Editing a nanobody against ChpB

The target is the mRNA interferase ChpB from Enterobacterales.

Target sequence: MVKAKRPHKGQIWHINGDPVAGKEFKGPHYYLVVTDAQINTALGTSICVPITSGGNRARTQNVTVYLDGSSTDTGNITGCILCYQLRSLDLIARKATYSATLNEDIFEEVLSNIIDIIDPQI

Starting nanobody, numbered sequentially along the chain: QVQLVESGGGLVQAGGSLRLSCVVSGSSIRAYRLGWYRQAPGKQRELVAAIRPSGITDYVDSVKGRFTISKDNAKKTVYLQMNSLKPEDTADYFCNLSRKYNNPINVWGQGTQVTVSS

Predicted starting complex, target first:
């Protein structure tokens, strides 16, 4: 029995490669869920931002958040969150699986980046 | 529990430089807007510089090209490098940490005096 079959905000989900699924699996393999579980369930999709494996050089760009071994509960996900690349994804239909949960203060940093793009505090 | 402590102020001659530091305790700084404000006697407090969570910076026109705001998330510290100082920069300088949404907060330091003599 799965504890949760639905994405929750702050969770990082992995989209598995399916050799028969075509080209939609050529993008980033890890996504951070930004939206609340109730809205994700009601809409059937989740607002997500991708995680790249680009390393430290991507961290020098604005509206990105660097991940290292202390950034998640497992420590196994590193790279950069691209906070400006908001995407609506049906993670269940894409056979995505839960991978890790982002540290709360890092998630709050991501949320603040997204908010600053949409409704900046001057 | 969030506290901000400024340092680095003092007396300096016009054309000189100072670096202000603001150490934040009781919270990380990653998710917050950090700013330097100043208040001269008889004047309203005004924004000098801000650094957003995104890393984007904002400056008041009178300090552009002379002042630089920066931060170090690991040290929980925000800096203001002040170059080419003028007597009109004389003020109490205050550090601010704020966020409007998602557990809003607005916290100020006690200030550090900068005096620029001609």
């Amino acid at each position: 029995m799965v504890k949760a079959k639905r994405p929750h905000k702050g969770q990082i989900w992995h989209i598995n490669g399916d050799p028969v699924a075509g080209k939609e699996f050529k993008g980033p393999h890890y996504y951070l869920v930004v939206t609340d579980a109730q809205i994700n369930t009601a809409l059937g999709t989740s607002i997500c931002v991708p995680i790249t494996s680009g390393g430290n050089r991507a961290r020098t760009q604005n509206v990105t958040v660097y991940l290292d071994g202390s950034s998640t509960d497992t420590g196994n996900i590193t790279g950069c969150i691209l906070c400006y690349q908001l995407r609506s994804l049906d993670l269940i239909a894409r056979k995505a699986t839960y991978s890790a949960t982002l540290n709360e203060d890092i998630f709050e940093e991501v949320l603040s980046n997204i908010i600053d793009i949409i409704d900046p505090q001057i | 529990q969030v506290q901000l402590v400024e340092s680095g102020g003092g007396l300096v001659q016009a054309g000189g430089s100072l670096r202000l530091s603001c150490v934040v305790s009781g919270s990380s700084i990653r998710a917050y807007r950090l700013g330097w404000y100043r208040q001269a006697p008889g004047k309203q407090r005004e924004l000098v510089a801000a650094i957003r969570p995104s890393g984007i910076t904002d400056y008041v026109d009178s300090v552009k090209g002379r002042f630089t705001i920066s931060k170090d998330n690991a040290k929980k510290t925000v800096y203001l490098q002040m170059n080419s100082l003028k007597p009109e920069d004389t003020a109490d300088y205050f550090c601010n940490l704020s966020r409007k949404y998602n557990n809003p907060i607005n916290v100020w330091g006690q200030g550090t005096q900068v005096t620029v003599s001609s």

None of these binders has been made or tested, so every structure and binding effect is a prediction.

Problem: The nanobody's Arg33, in CDR1, rests against the target's Gln121. What does R33T do?

Solution: The edit is predicted to be harmful, and the model cannot place the variant reliably on ChpB. Threonine may be too short to reach the target's C-terminal tail.

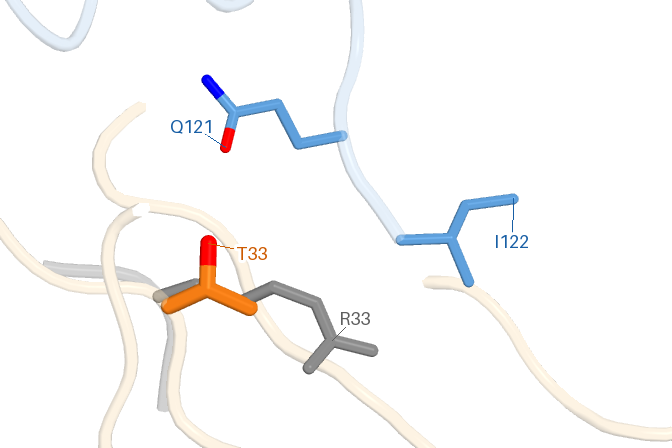
R33T near the target's Gln121 and Ile122, with the old side chain gray, the new one orange and target residues blue. Throughout, dashed lines are the polar contacts of just the one model drawn; the text counts only contacts that most of the models share.

Problem: Ser54, in the binder's CDR2, touches the target's Val63, pairs with it backbone to backbone, and hydrogen-bonds to Asp116. How does S54T fare?

Solution: Predicted affinity increases, and this variant becomes the parent sequence. Thr54 keeps serine's interactions and also fits against ChpB's Asn113 and Asp116. Its extra methyl group probably fills spare room while the hydroxyl goes on bonding.

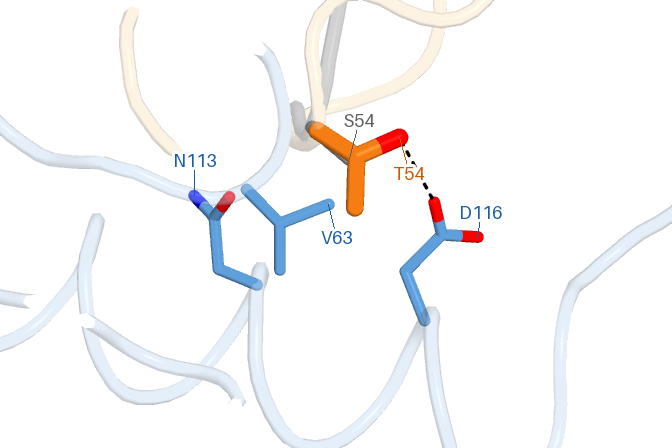
S54T with the target's Val63, Asn113 and Asp116.

Problem: The binder's Thr54 now sits among the target's Val63, Asn113 and Asp116, hydrogen-bonded to the last. What about T54I?

Solution: This is predicted to be strongly deleterious, with no trustworthy complex. Isoleucine branches like threonine but is larger and has no hydroxyl, so it probably crowds the site and leaves the aspartate short of a partner.

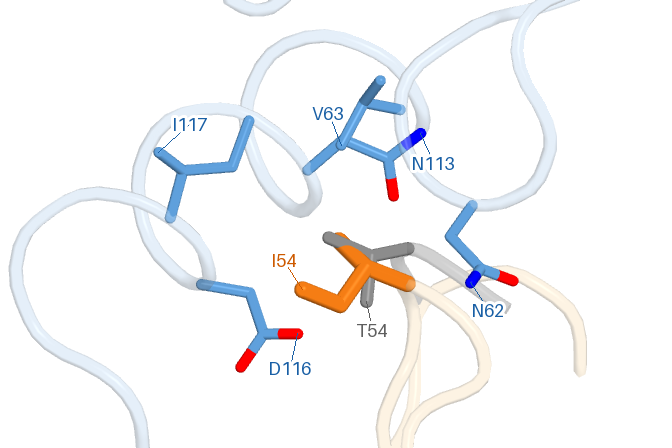
T54I with the target's Asn62, Val63, Asn113, Asp116 and Ile117.

Problem: The binder's Pro53 lies against the target's Ser112 and makes a backbone hydrogen bond to Asn113. Its Gly55 grazes ChpB's Asn62, and its Asn102, in CDR3, meets Leu111. What happens with P53L, G55R and N102Q together?

Solution: The variant is much less likely to bind, by the model, which settles on no clear arrangement. Losing proline's rigidity could reshape CDR2, but any of these edits might be responsible.

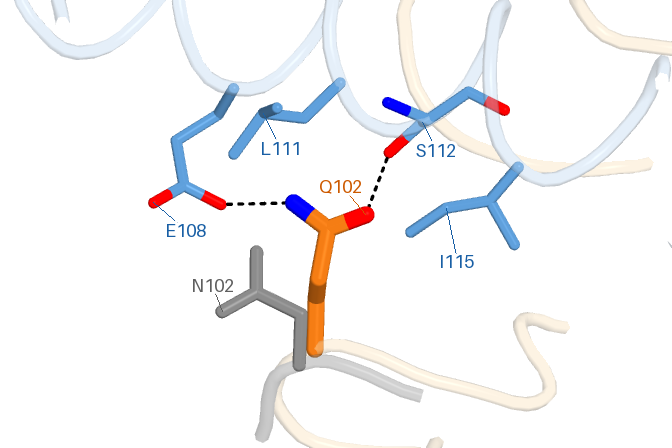
N102Q with the target's Glu108, Leu111, Ser112 and Ile115.

Problem: Tyr101, in the binder's CDR3, leans on the target's Ile115 and Asp119 and hydrogen-bonds to the aspartate. What is the effect of Y101F?

Solution: Predicted affinity decreases. Phe101 still covers Ile115 but loses its hold on Asp119. Only the hydroxyl has been removed, which suggests that its hydrogen bond matters.

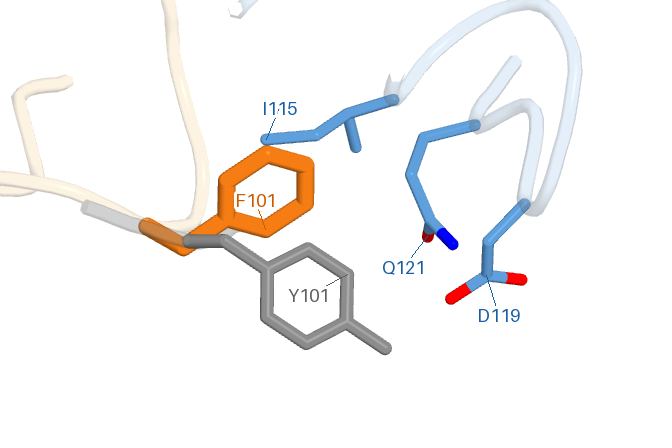
Y101F with the target's Ile115, Asp119 and Gln121.

Problem: The binder's Ser28 has no lasting contact with ChpB, its Arg52 presses against the target's Asp116 in a salt bridge, and its Gly55 skims Asn62. How do S28V, R52G and G55Y do together?

Solution: They come out far behind in the prediction, and the binding mode becomes uncertain. Removing the positive charge that faces Asp116 is a likely cause, though the other edits may contribute.

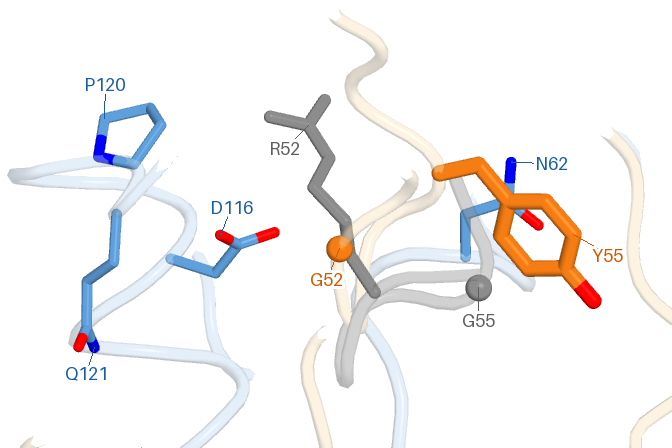
R52G and G55Y with the target's Asn62, Asp116, Pro120 and Gln121.

Problem: In the parent sequence, Thr54 engages the target's Val63, Asn113 and Asp116. The binder's Asp58 has no regular partner, and its Lys100 forms a salt bridge with ChpB's Asp119. What follows from T54S, D58E and K100I?

Solution: The combination is predicted to be very harmful, and no dependable complex emerges. Serine gives up the useful methyl and isoleucine cannot pair with a charge, so the losses may add up.

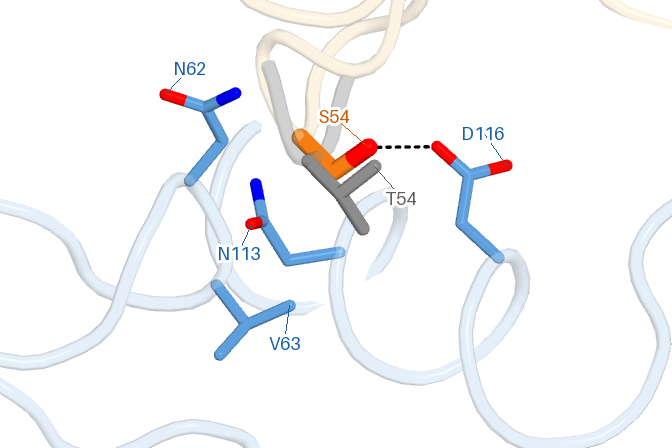
T54S with the target's Asn62, Val63, Asn113 and Asp116.

Problem: Near Thr54 and its contacts, the binder's Ile56 brushes the target's Asn62. In CDR3, Arg99 makes a salt bridge to ChpB's Glu108. What do T54S, I56R and R99K do?

Solution: Predicted affinity decreases sharply, and the model is unsure where the nanobody sits. The starting design docked with Ser54, so the other edits probably share the blame. Lysine keeps arginine's charge, for instance, but has less reach.

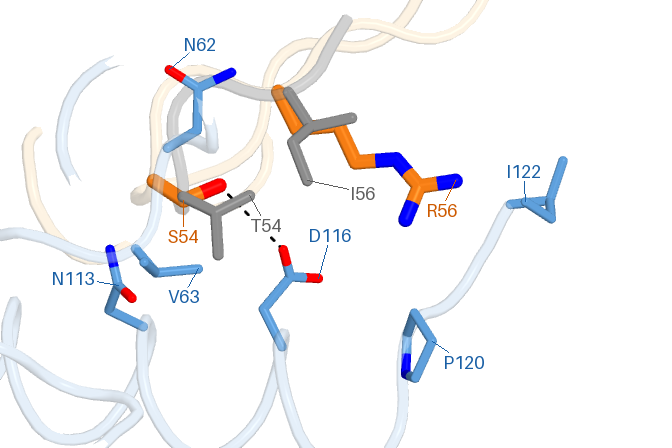
T54S and I56R with the target's Asn62, Val63, Asn113, Asp116, Pro120 and Ile122.

Problem: Arg30, in the binder's CDR1, lies across the target's Ile106 and Glu109 and forms a salt bridge with the glutamate. How does R30N compare?

Solution: It is predicted to be neutral, and the parent sequence stays. Asn30 loses Ile106 but still touches Glu109 and hydrogen-bonds to it. An uncharged polar partner appears to be enough here.

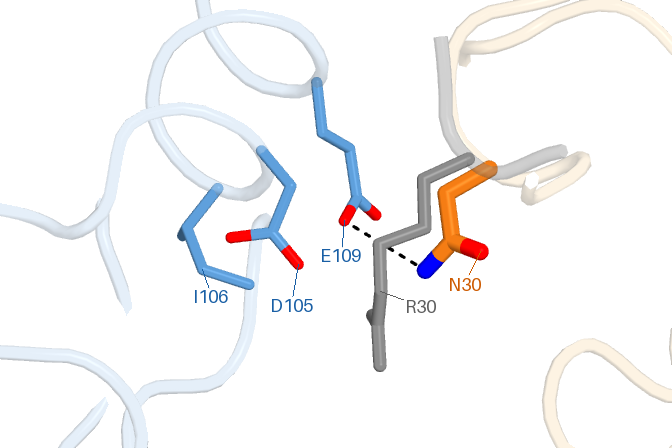
R30N with the target's Asp105, Ile106 and Glu109.

Problem: Ser98, in the binder's CDR3, hydrogen-bonds to the target's Gln121. What does S98Y change?

Solution: The edit is predicted to be harmless, with no clear gain, and is not kept. Tyr98 only skims ChpB's Gln121 and Ile122. The binder's Arg33 gains a hydrogen bond to the Gln121 backbone while its Lys100 loses the salt bridge to Asp119, so the changes may cancel.

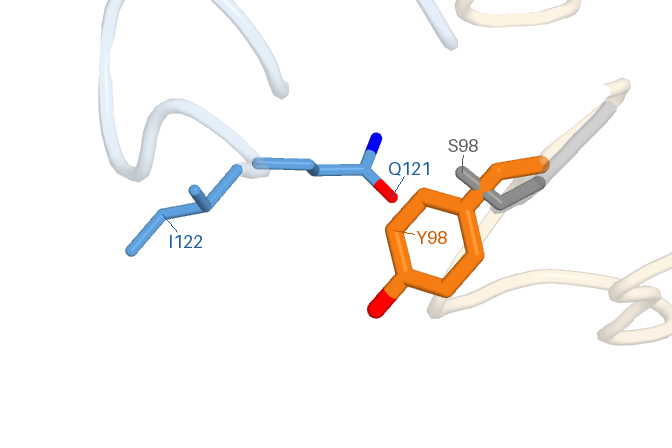
S98Y with the target's Gln121 and Ile122.

Problem: The binder's Ile56, in CDR2, makes only glancing contact with the target's Asn62. What about I56T?

Solution: This variant is far less likely to bind, by the model, and has no reliable placement. So light a contact does not explain so large a loss. Isoleucine may help support the loop's shape.

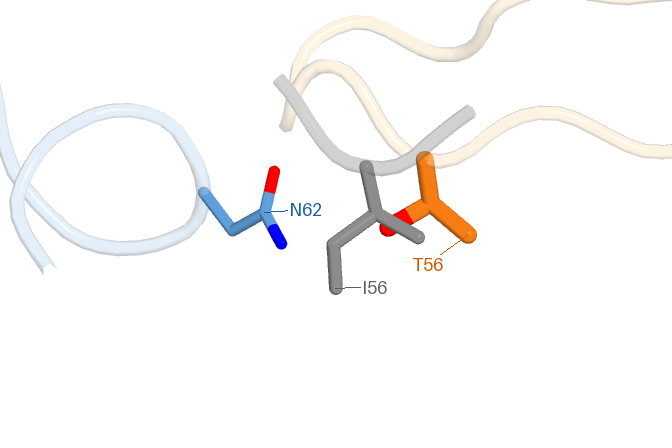
I56T with the target's Asn62.

Problem: The binder's Thr54 hydrogen-bonds to the target's Asp116 and nestles against Val63 and Asn113. How does T54N fare?

Solution: It comes out far behind in the prediction, with no convincing complex. Asparagine can donate hydrogen bonds, but its amide is bulkier and reaches farther than a hydroxyl. The site seems to need a compact donor.

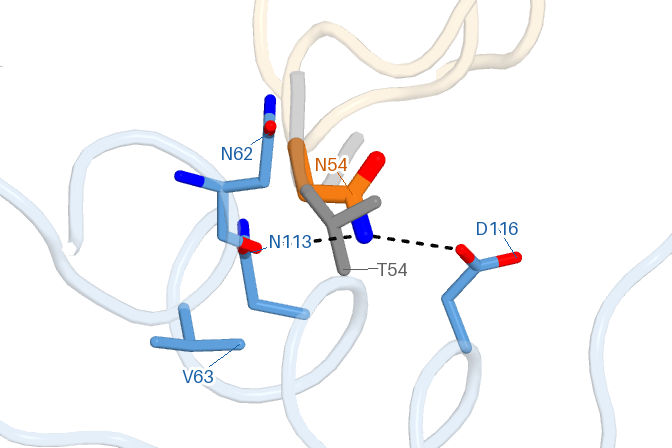
T54N with the target's Asn62, Val63, Asn113 and Asp116.

Problem: The binder's Arg33 touches the target's Gln121, while its Asp58 makes no consistent contact. What happens with R33L and D58W?

Solution: The pair is predicted to be beneficial, and both enter the parent sequence. Leu33 meets ChpB's Gln121 and Ile122, and Trp58 just reaches Ile122. The binder's Arg52 adds contact with Ile122 and a hydrogen bond to the Asp116 backbone, while its Pro53 closes in on Asp116. Nonpolar side chains plausibly suit the terminal isoleucine, though neither edit can be credited alone.

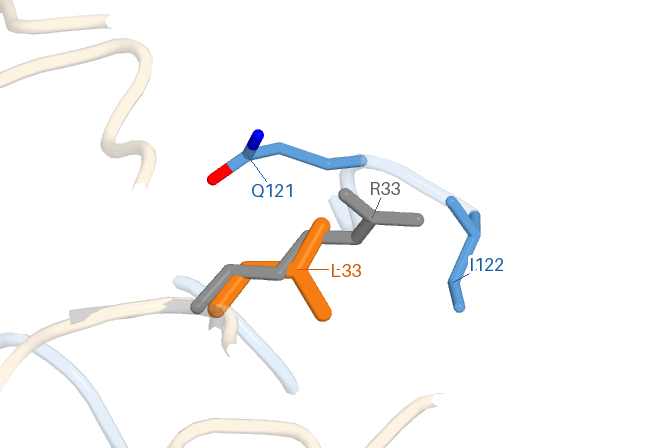
R33L with the target's Gln121 and Ile122.

Problem: The binder's Leu33 contacts the target's Gln121 and Ile122, and its Gly55 grazes Asn62. Its Lys100 forms a salt bridge with ChpB's Asp119 and lies along Gln121, with a backbone hydrogen bond. What do L33R, G55D and K100R do?

Solution: Predicted affinity decreases. Arg33 touches Ile122 and bonds to its backbone, Asp55 still only grazes Asn62, and Arg100 keeps the salt bridge while hydrogen-bonding to Gln121 and the Asp119 backbone. Elsewhere in the binder, Leu47 picks up Ile122, Arg52 loses it, and Ser98 loses its bond to Gln121. The new polar contacts may not make up for a disturbed fit around the tail.

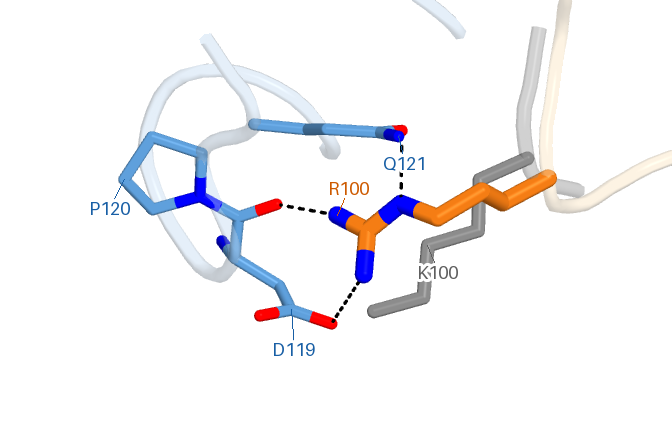
K100R with the target's Asp119, Pro120 and Gln121.

Problem: In the current parent sequence, Ile56 rests against the target's Asn62. What is the effect of I56P?

Solution: It is predicted to be deleterious. Pro56 has no stable contact, and although the binder's Arg52 gains ChpB's Pro120, its Pro53 loses Ser112 and the bond to Asn113. Thr54 also loses its backbone pairing with the target's Val63. Proline probably bends CDR2 out of position.

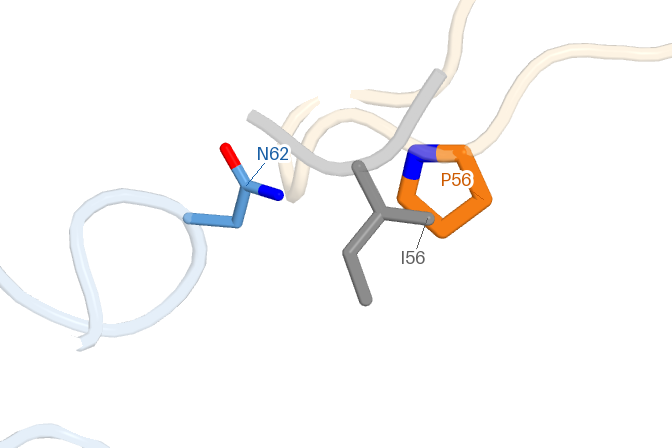
I56P with the target's Asn62.

Problem: The binder's Ser98 still hydrogen-bonds to the target's Gln121. How does S98Y do now that Leu33 and Trp58 are present?

Solution: It comes out level in the prediction, so the parent sequence is unchanged. Tyr98 lies against Gln121, apparently trading the hydrogen bond for surface contact of similar value.

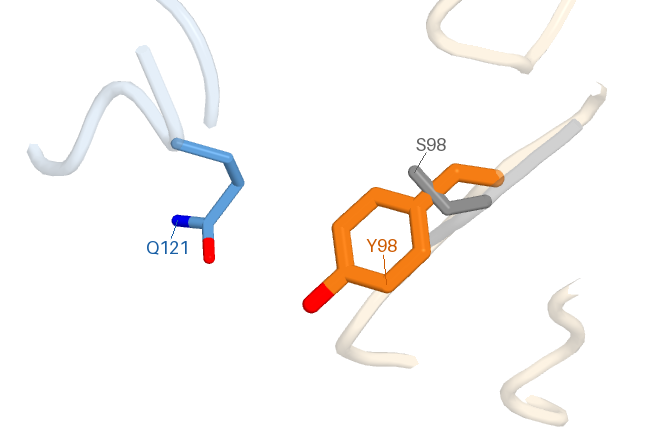
S98Y with the target's Gln121.

Problem: The binder's Ala31, in CDR1, touches the target's Glu108 and makes a backbone hydrogen bond to Ser112. Its Gly55 brushes ChpB's Asn62, and its Ser98 bonds to Gln121. What about A31S, G55T and S98Y together?

Solution: This variant is more likely to bind, by the model, and becomes the parent sequence. Ser31 keeps alanine's contacts, Thr55 hydrogen-bonds to Asn62, and Tyr98 rests on Gln121. Since S98Y alone made little difference, the new bond to Asn62 is a plausible source of the gain, but no variant isolates it.

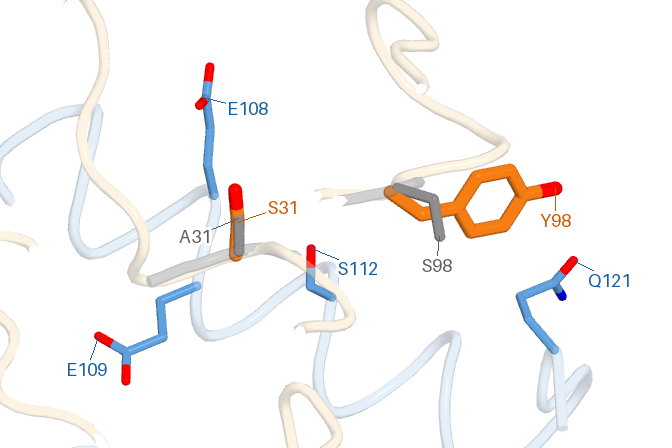
A31S and S98Y with the target's Glu108, Glu109, Ser112 and Gln121.

Problem: The binder's Thr55 bonds to the target's Asn62, its Tyr98 contacts Gln121, and its Tyr101 covers Ile115 while bonding to Asp119. How do T55D, Y98W and Y101P fare?

Solution: They are predicted to be very harmful. Trp98 keeps Gln121 and Pro101 keeps Ile115, but the hydrogen bonds from positions 55 and 101 are gone. The binder's Leu33 also loses ChpB's Ile122. Its Lys100 gains contact with Ile115, plus a salt bridge and a bond to the backbone at Asp119, yet these seem not to replace the lost hydroxyls.

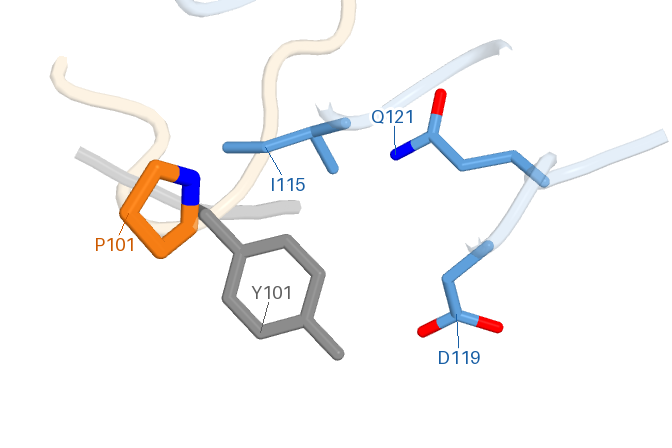
Y101P with the target's Ile115, Asp119 and Gln121.

The best design carries A31S, R33L, S54T, G55T, D58W and S98Y. It comes out far ahead of the start in the prediction, and the model is confident of its interface.

Final nanobody: QVQLVESGGGLVQAGGSLRLSCVVSGSSIRSYLLGWYRQAPGKQRELVAAIRPTTITWYVDSVKGRFTISKDNAKKTVYLQMNSLKPEDTADYFCNLYRKYNNPINVWGQGTQVTVSS

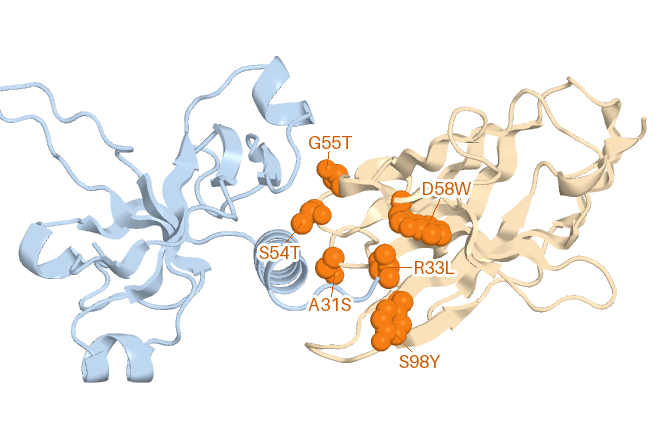
The whole final complex, with the target pale blue, the binder pale orange and side chains that differ from the start as orange spheres.

Against ChpB, the predictions favor a binder that follows the acidic C-terminal helix and holds both the tail beyond it and the loop at Asn62 and Val63. CDR2 carries much of this: Arg52 supplies a positive charge for the target's Asp116, Pro53 sits against the helix, and Thr54 offers a compact hydroxyl and a methyl. In CDR3, the predictions favor Tyr101, with a ring for the target's Ile115 and a hydroxyl for Asp119, and every improved design keeps Arg99 opposite Glu108.

With less certainty, since these edits came in groups, they favor nonpolar residues at binder positions 33 and 58 near the target's Ile122, and threonine at 55 for Asn62. Binder position 30 accepts arginine or asparagine, and 98 accepts serine or tyrosine. The changes they disfavor are a larger side chain at 54, a short polar one at 33, replacing Ile56 even though its contact is modest, and removing the hydroxyl of Tyr101.